Scientist: The target is a cell wall hydrolase from Alphaproteobacteria: MTELSPLAASVRPEDMDVLARTIWGEARGEAPEGRTAVAWVIRNRAALAAERMARKATPHPLFGDGSLAGACKARWQFSCWNANDPNRGPMLAVGFADAAFADAFAVACRVLHAAVPDPTGGATHYHNHRIEPHWTRGARPTAMIGRHVFYTDVP

The starting minibinder is: MREEYDRLFDEVLREYYEEYFGEGEDFDFSEYLDEEERKVIKALRKAFVFAAALKKDKKTEELLLFIKDALRYLIYKAALRYKERRR

Predicted starting complex, target first:
Amino acid sequence: MTELSPLAASVRPEDMDVLARTIWGEARGEAPEGRTAVAWVIRNRAALAAERMARKATPHPLFGDGSLAGACKARWQFSCWNANDPNRGPMLAVGFADAAFADAFAVACRVLHAAVPDPTGGATHYHNHRIEPHWTRGARPTAMIGRHVFYTDVP
Amino acid sequence: MREEYDRLFDEVLREYYEEYFGEGEDFDFSEYLDEEERKVIKALRKAFVFAAALKKDKKTEELLLFIKDALRYLIYKAALRYKERRR
Repeated sequence: MTELSPLAASVRPEDMDVLARTIWGEARGEAPEGRTAVAWVIRNRAALAAERMARKATPHPLFGDGSLAGACKARWQFSCWNANDPNRGPMLAVGFADAAFADAFAVACRVLHAAVPDPTGGATHYHNHRIEPHWTRGARPTAMIGRHVFYTDVP
Repeated sequence: MREEYDRLFDEVLREYYEEYFGEGEDFDFSEYLDEEERKVIKALRKAFVFAAALKKDKKTEELLLFIKDALRYLIYKAALRYKERRR
């Protein structure tokens, strides 16, 4: 017997898990606002992919099927999820004894609840400030937070 | 006063427990957690009892929400391990 929990309809522990591990793998070296920014980008990507699924019944080519897990694990997005990445094993094994994971979990929960505002202006893309990817051409940054530059409306 | 908030924590715990294990299950889900996770449960109870006794403001409400999220997450992890071991 499976029923929707009255408590669980909007935020799920499965999403807490996948988002926290992605923050740990991608952004654990950033200051708190930087970790929040990455988490919000993932949430924004999932929302964009969910809209596409509703409209076209096809996953977003970059951001997956509309789930947070899809956005985190989408091909080419976060290398920490790649089978051959040396951080994958540590990322999957880490728990609350690791201070960086505890912080990542807290950030994930706050972002999933929208308990902190999106500091990125709705961004779906970002890059390290030391590089200039080709896709930034024709796009304007919406925020610079920590070591990252954030963009919405990337063509 | 502390006893009251301990009972409130038990009510929250039972609610999340029943979400994943079903009403009336009688076993210790903490057996499906590792030693560090069990320490976290104990810390969450202490934090809940302290925070629930404070005057309500945004900061306290955010702390209580985090405590509930962490508890629910740990119960979920226990449920996954329980399910895996019964296969």

All structures and outcomes here are a model's predictions, unverified by measurement.

Would changing the binder's D to N at position 57, A to S at position 70 and Y to A at position 73 damage the interface?

Colleague: Yes, binding likely suffers greatly, and no reliable pose emerges. Binder Y73 lies against target M16, D17, F96 and F105 and hydrogen-bonds to D17 and R21. Alanine lacks both ring and hydroxyl, a plausible cause, though three changes come together. The starting design remains the incumbent.

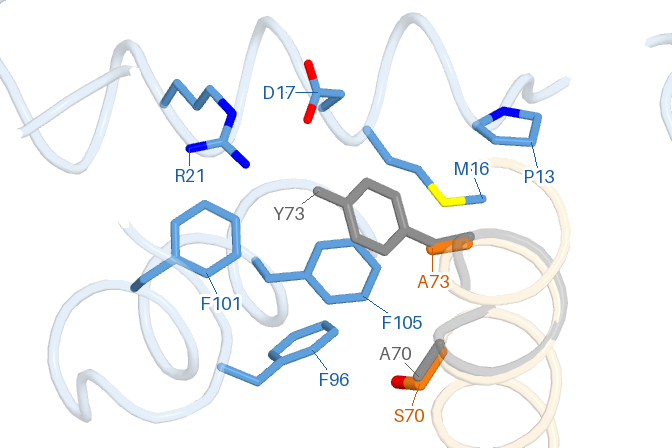
Y to A at position 73 and A to S at position 70 on the earlier pose, with old side chains gray, new ones orange and target residues, including D17 and F105, blue. Dashes in these pictures mark polar contacts in a single prediction; the text follows the consensus of the predictions, so the two can differ.

Scientist: True or false: A to S at position 70, Y to L at position 73 and L to F at position 74 would cost binding.

Colleague: True, a large loss is predicted, with no dependable pose. Leucine cannot make the tyrosine's hydrogen bonds, and phenylalanine may crowd the spot where binder L74 meets target F96.

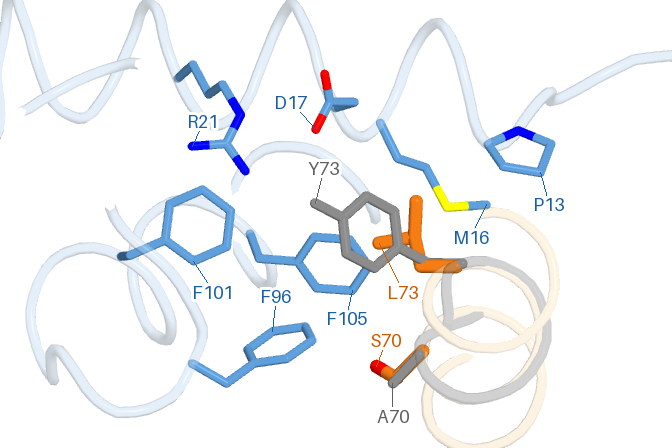
Y to L at position 73 and A to S at position 70 on the earlier pose, near target D17 and F96.

Scientist: Is the variant with Y to V at position 16 and V to P at position 40 predicted to bind more strongly?

Colleague: No, far more weakly. Binder position 16 has no lasting contact either way, but position 40 loses target F96, and binder E36 loses target A97. Proline may distort the second helix, which carries both.

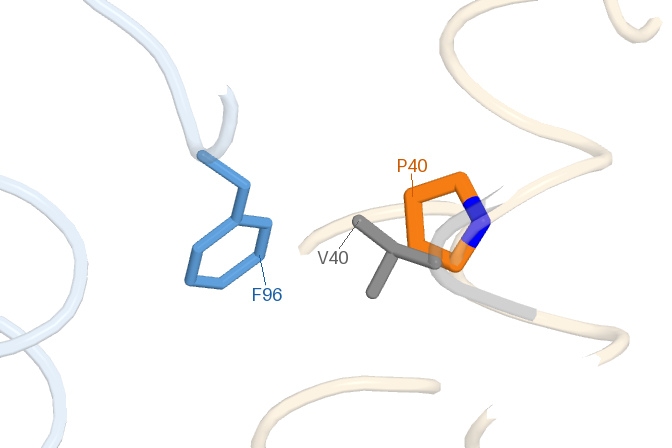
V to P at position 40, beside target F96.

Scientist: Will L to M at position 65 and Y to K at position 76 make binding worse?

Colleague: Yes, much worse in the prediction, and the pose is uncertain. Binder L65 rests on target H113, and binder Y76 on target P13 and E14. A flexible lysine may cover that proline less well than a flat ring.

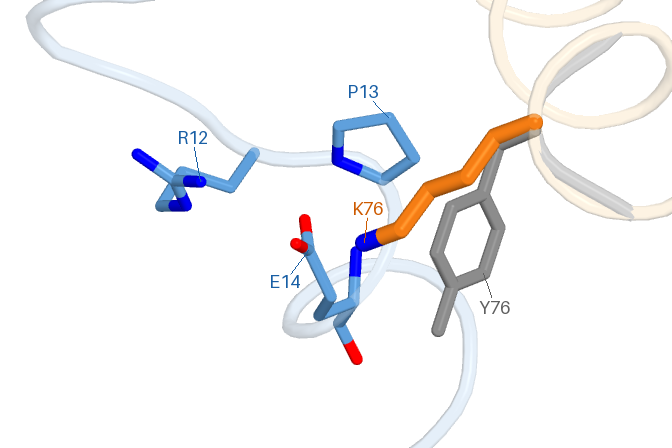
Y to K at position 76 on the earlier pose, near target P13 and E14.

Scientist: How do E to Y at position 36, D to R at position 69 and A to S at position 70 affect affinity?

Colleague: They probably lower it sharply. In the incumbent, binder E36 touches target A97, while binder D69 meets target M16 and C109 and hydrogen-bonds to H113. Without a trustworthy new pose, the cause stays unclear.

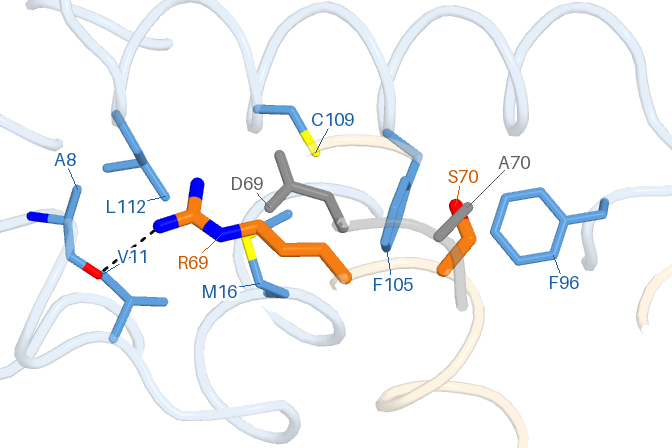
D to R at position 69 and A to S at position 70, near target M16, F105 and C109.

Scientist: Would E to D at position 15, L to M at position 65 and Y to E at position 76 damage the interface?

Colleague: Yes, predicted binding suffers badly, with no settled pose. Glutamate removes the ring from target P13 and may repel target E14. However, both steps that remove this ring also introduce binder M65, so either position could be responsible.

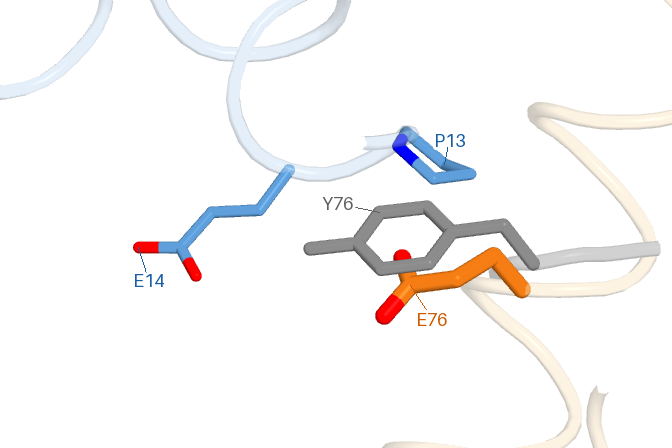
Y to E at position 76, beside target P13 and E14.

Scientist: True or false: Y to V at position 20, L to R at position 65 and D to P at position 69 would cost binding.

Colleague: True, the computed loss is large. Binder R65 gains a backbone hydrogen bond with target H113, but binder V20 loses target P13, and binder P69 retains only target C109. Proline may also bend the third helix, whose F66 loses target F105.

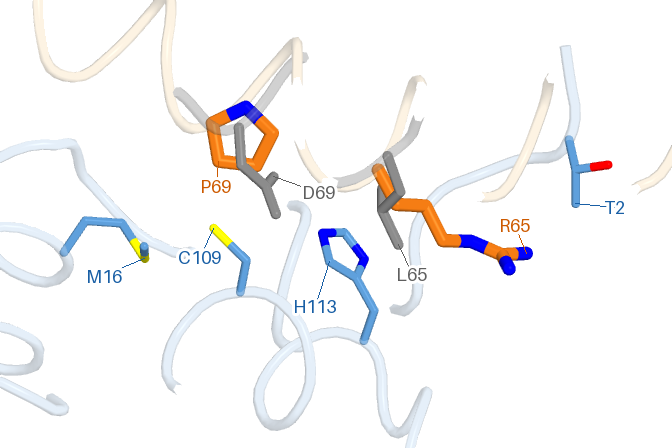
D to P at position 69 and L to R at position 65, near target C109 and H113.

Scientist: Is the variant with D to H at position 69 and Y to W at position 76 predicted to bind more strongly?

Colleague: Yes, it appears to, and it becomes the incumbent. Binder H69 preserves the hydrogen bond to target H113 and trades M16 for F105, while binder W76 extends across target P13 and E14 to D17. Added ring surface may suit both patches, though neither change is isolated.

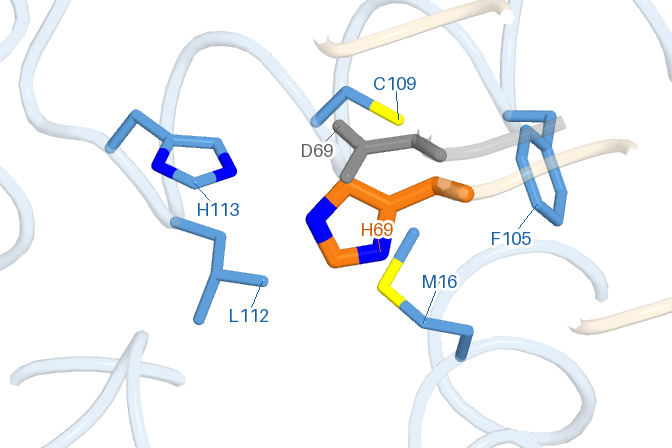
D to H at position 69, near target F105, C109 and H113.

Scientist: On that incumbent, will E to K at position 36, R to L at position 72 and Y to N at position 73 make binding worse?

Colleague: Yes, it is predicted to be worse, and the pose shifts. Binder K36 loses target A97, binder L72 moves from target P13 to F105, and binder N73 reaches target L4 and H113. Losing the tyrosine's hydrogen bonds may free the helix to move.

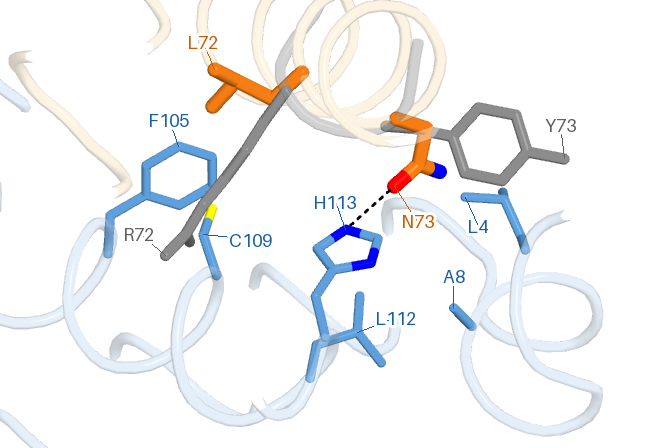
Y to N at position 73 and R to L at position 72, with the old binder on the new pose, near target F105 and H113.

Scientist: How do Y to W at position 20, E to K at position 62 and L to V at position 65 affect affinity?

Colleague: They lower predicted affinity. These positions still touch target P13, A115 and H113 respectively, but the shorter valine misses target T2. That small difference does not clearly explain the decline.

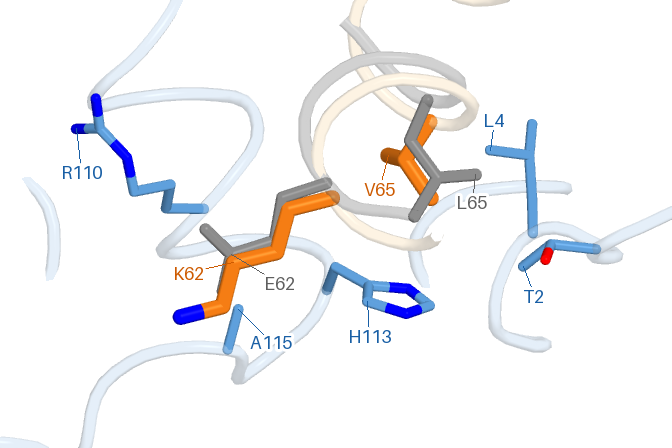
L to V at position 65 and E to K at position 62, near target T2, H113 and A115.

Scientist: Would V to I at position 40 and F to S at position 66 damage the interface?

Colleague: Yes, binding likely suffers. Binder I40 sits more fully against target F96, but small, polar serine gives up the phenylalanine's contacts with target F105 and A106, probably uncovering a hydrophobic patch. Binder Y73 also loses its hydrogen bond to target R21.

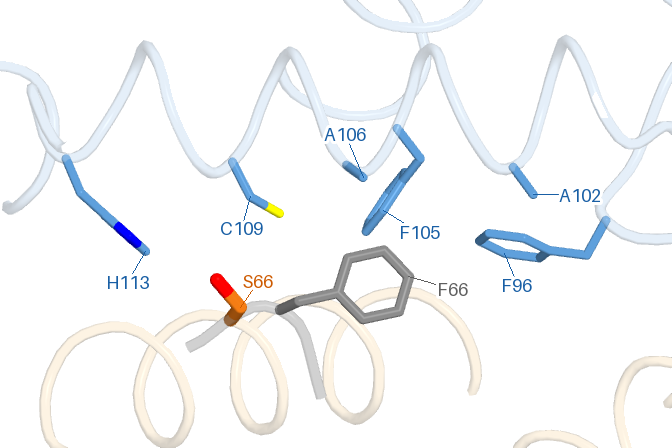
F to S at position 66, near target F105 and A106.

Scientist: True or false: W to R at position 76 and K to W at position 77 would cost binding.

Colleague: True, the modelled loss is severe, with no credible pose. Removing binder K77 should ease repulsion from target R21, but that may be outweighed by the new bulk or by taking the ring off target P13.

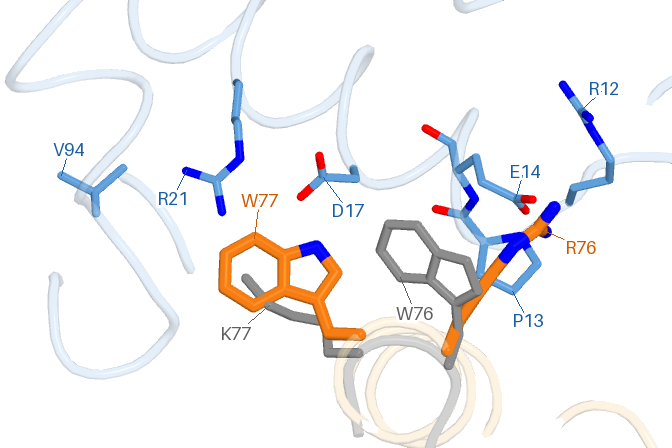
W to R at position 76 and K to W at position 77 on the earlier pose, near target P13 and R21.

Scientist: Are Y to W at position 20, A to V at position 70 and Y to Q at position 73 predicted to strengthen binding?

Colleague: No, it appears far weaker, and the placement is unreliable. Glutamine can hydrogen-bond but offers no aromatic face to target F96 and F105. Valine may also be too bulky where binder A70 meets target F96.

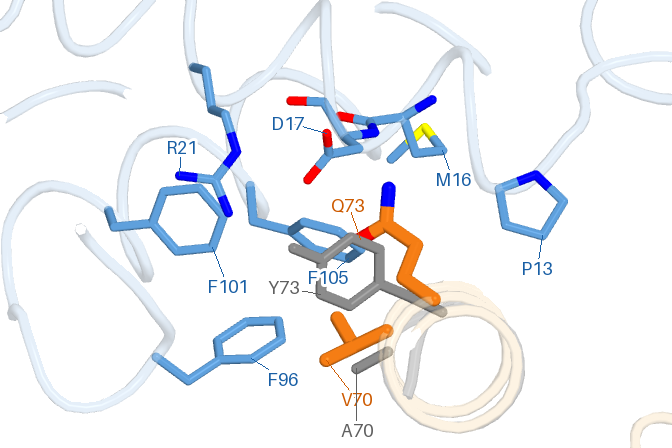
Y to Q at position 73 and A to V at position 70 on the earlier pose, near target F96 and F105.

Scientist: Will L to K at position 13, K to P at position 55 and L to P at position 65 make binding worse?

Colleague: Yes, worse binding is expected. Binder positions 13 and 55 have no persistent target contact before or after. Binder P65 keeps target H113 but loses T2, and may strain its own helix.

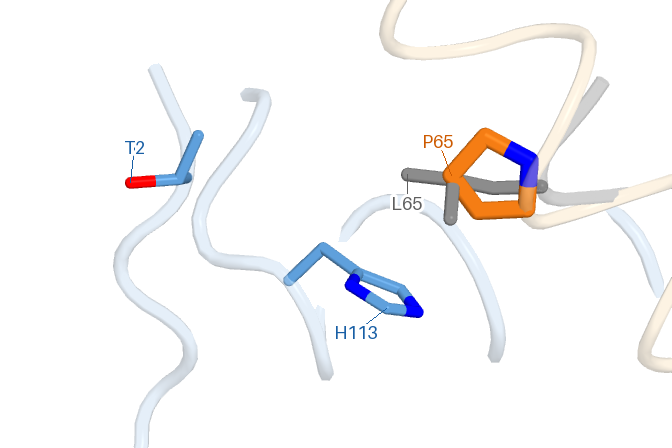
L to P at position 65, near target T2 and H113.

Scientist: How do F to Y at position 66, A to T at position 70 and Y to W at position 73 affect affinity?

Colleague: They probably lower it. Binder W73 keeps the hydrogen bond to target D17 and reaches F101, but loses R21, plausibly because its ring NH only donates whereas a hydroxyl also accepts. Binder Y66 and H69 both lose target F105.

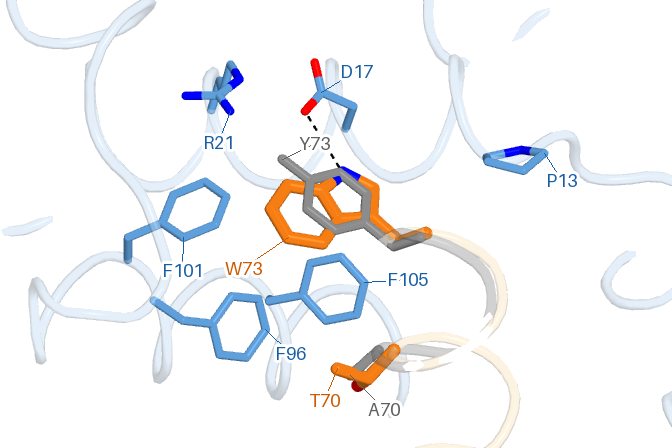
Y to W at position 73 and A to T at position 70, near target D17, R21 and F101.

Scientist: Would H to R at position 69 and R to Y at position 72 damage the interface?

Colleague: No, binding likely holds about level, and the incumbent stays. Binder R69 hydrogen-bonds to target H113 and the backbone of A8 and V11, perhaps offsetting its lost F105 contact. Binder Y72 still touches target P13. Arginine at position 69 can therefore fit, at least in this setting.

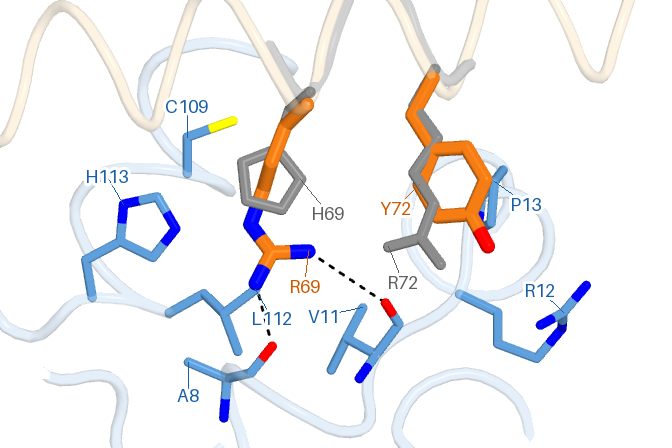
H to R at position 69 and R to Y at position 72, near target A8, V11, P13 and H113.

Scientist: True or false: K to P at position 55, L to I at position 65 and K to A at position 68 would cost binding.

Colleague: False; it gains predicted binding and becomes the incumbent. Binder I65 keeps target H113 and exchanges T2 for L7, binder A68 meets target L4, and P55 in the binder's loop makes no regular contact. Trimming the lysine may let the target's N-terminal segment approach, since binder V12 and E15 now reach target S5, but the credit cannot be separated.

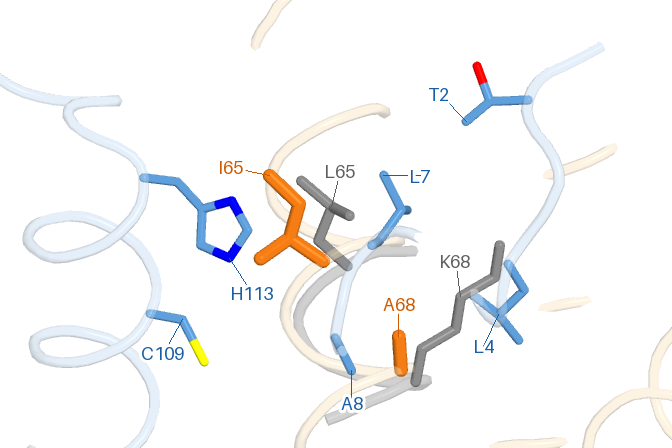
L to I at position 65 and K to A at position 68, near target L4, L7 and H113.

Scientist: Which design is best overall?

Colleague: This incumbent, which carries P55, I65, A68, H69 and W76 and is predicted to bind far better than the start: MREEYDRLFDEVLREYYEEYFGEGEDFDFSEYLDEEERKVIKALRKAFVFAAALPKDKKTEELLIFIAHALRYLIWKAALRYKERRR

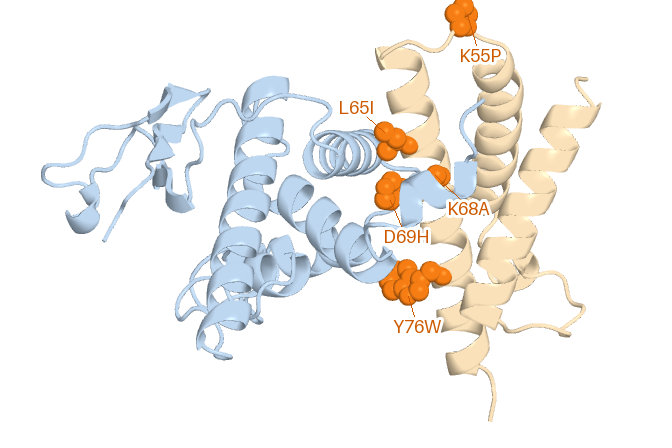
The final complex, with the target pale blue, the binder pale orange and side chains that differ from the start as orange spheres.

Scientist: What does this target want from a binder?

Colleague: The predictions favor an interface built on the binder's third helix. Tyrosine at position 73 gives target F96 and F105 a ring, and D17 and R21 a hydrogen-bonding partner. Phenylalanine at 66 covers target F105 and A106, and tryptophan at 76 covers target P13 and E14. Position 69 suits a side chain that both packs and hydrogen-bonds to target H113, such as histidine or, in one setting, arginine. Isoleucine at 65 and alanine at 68 offer nonpolar surfaces to target L7 and L4.

They disfavor prolines in the contacting helices, a small polar residue at 66, charged residues at 76, and the tried replacements of binder A70 and Y73. Because every step combines changes, each of these preferences is an inference.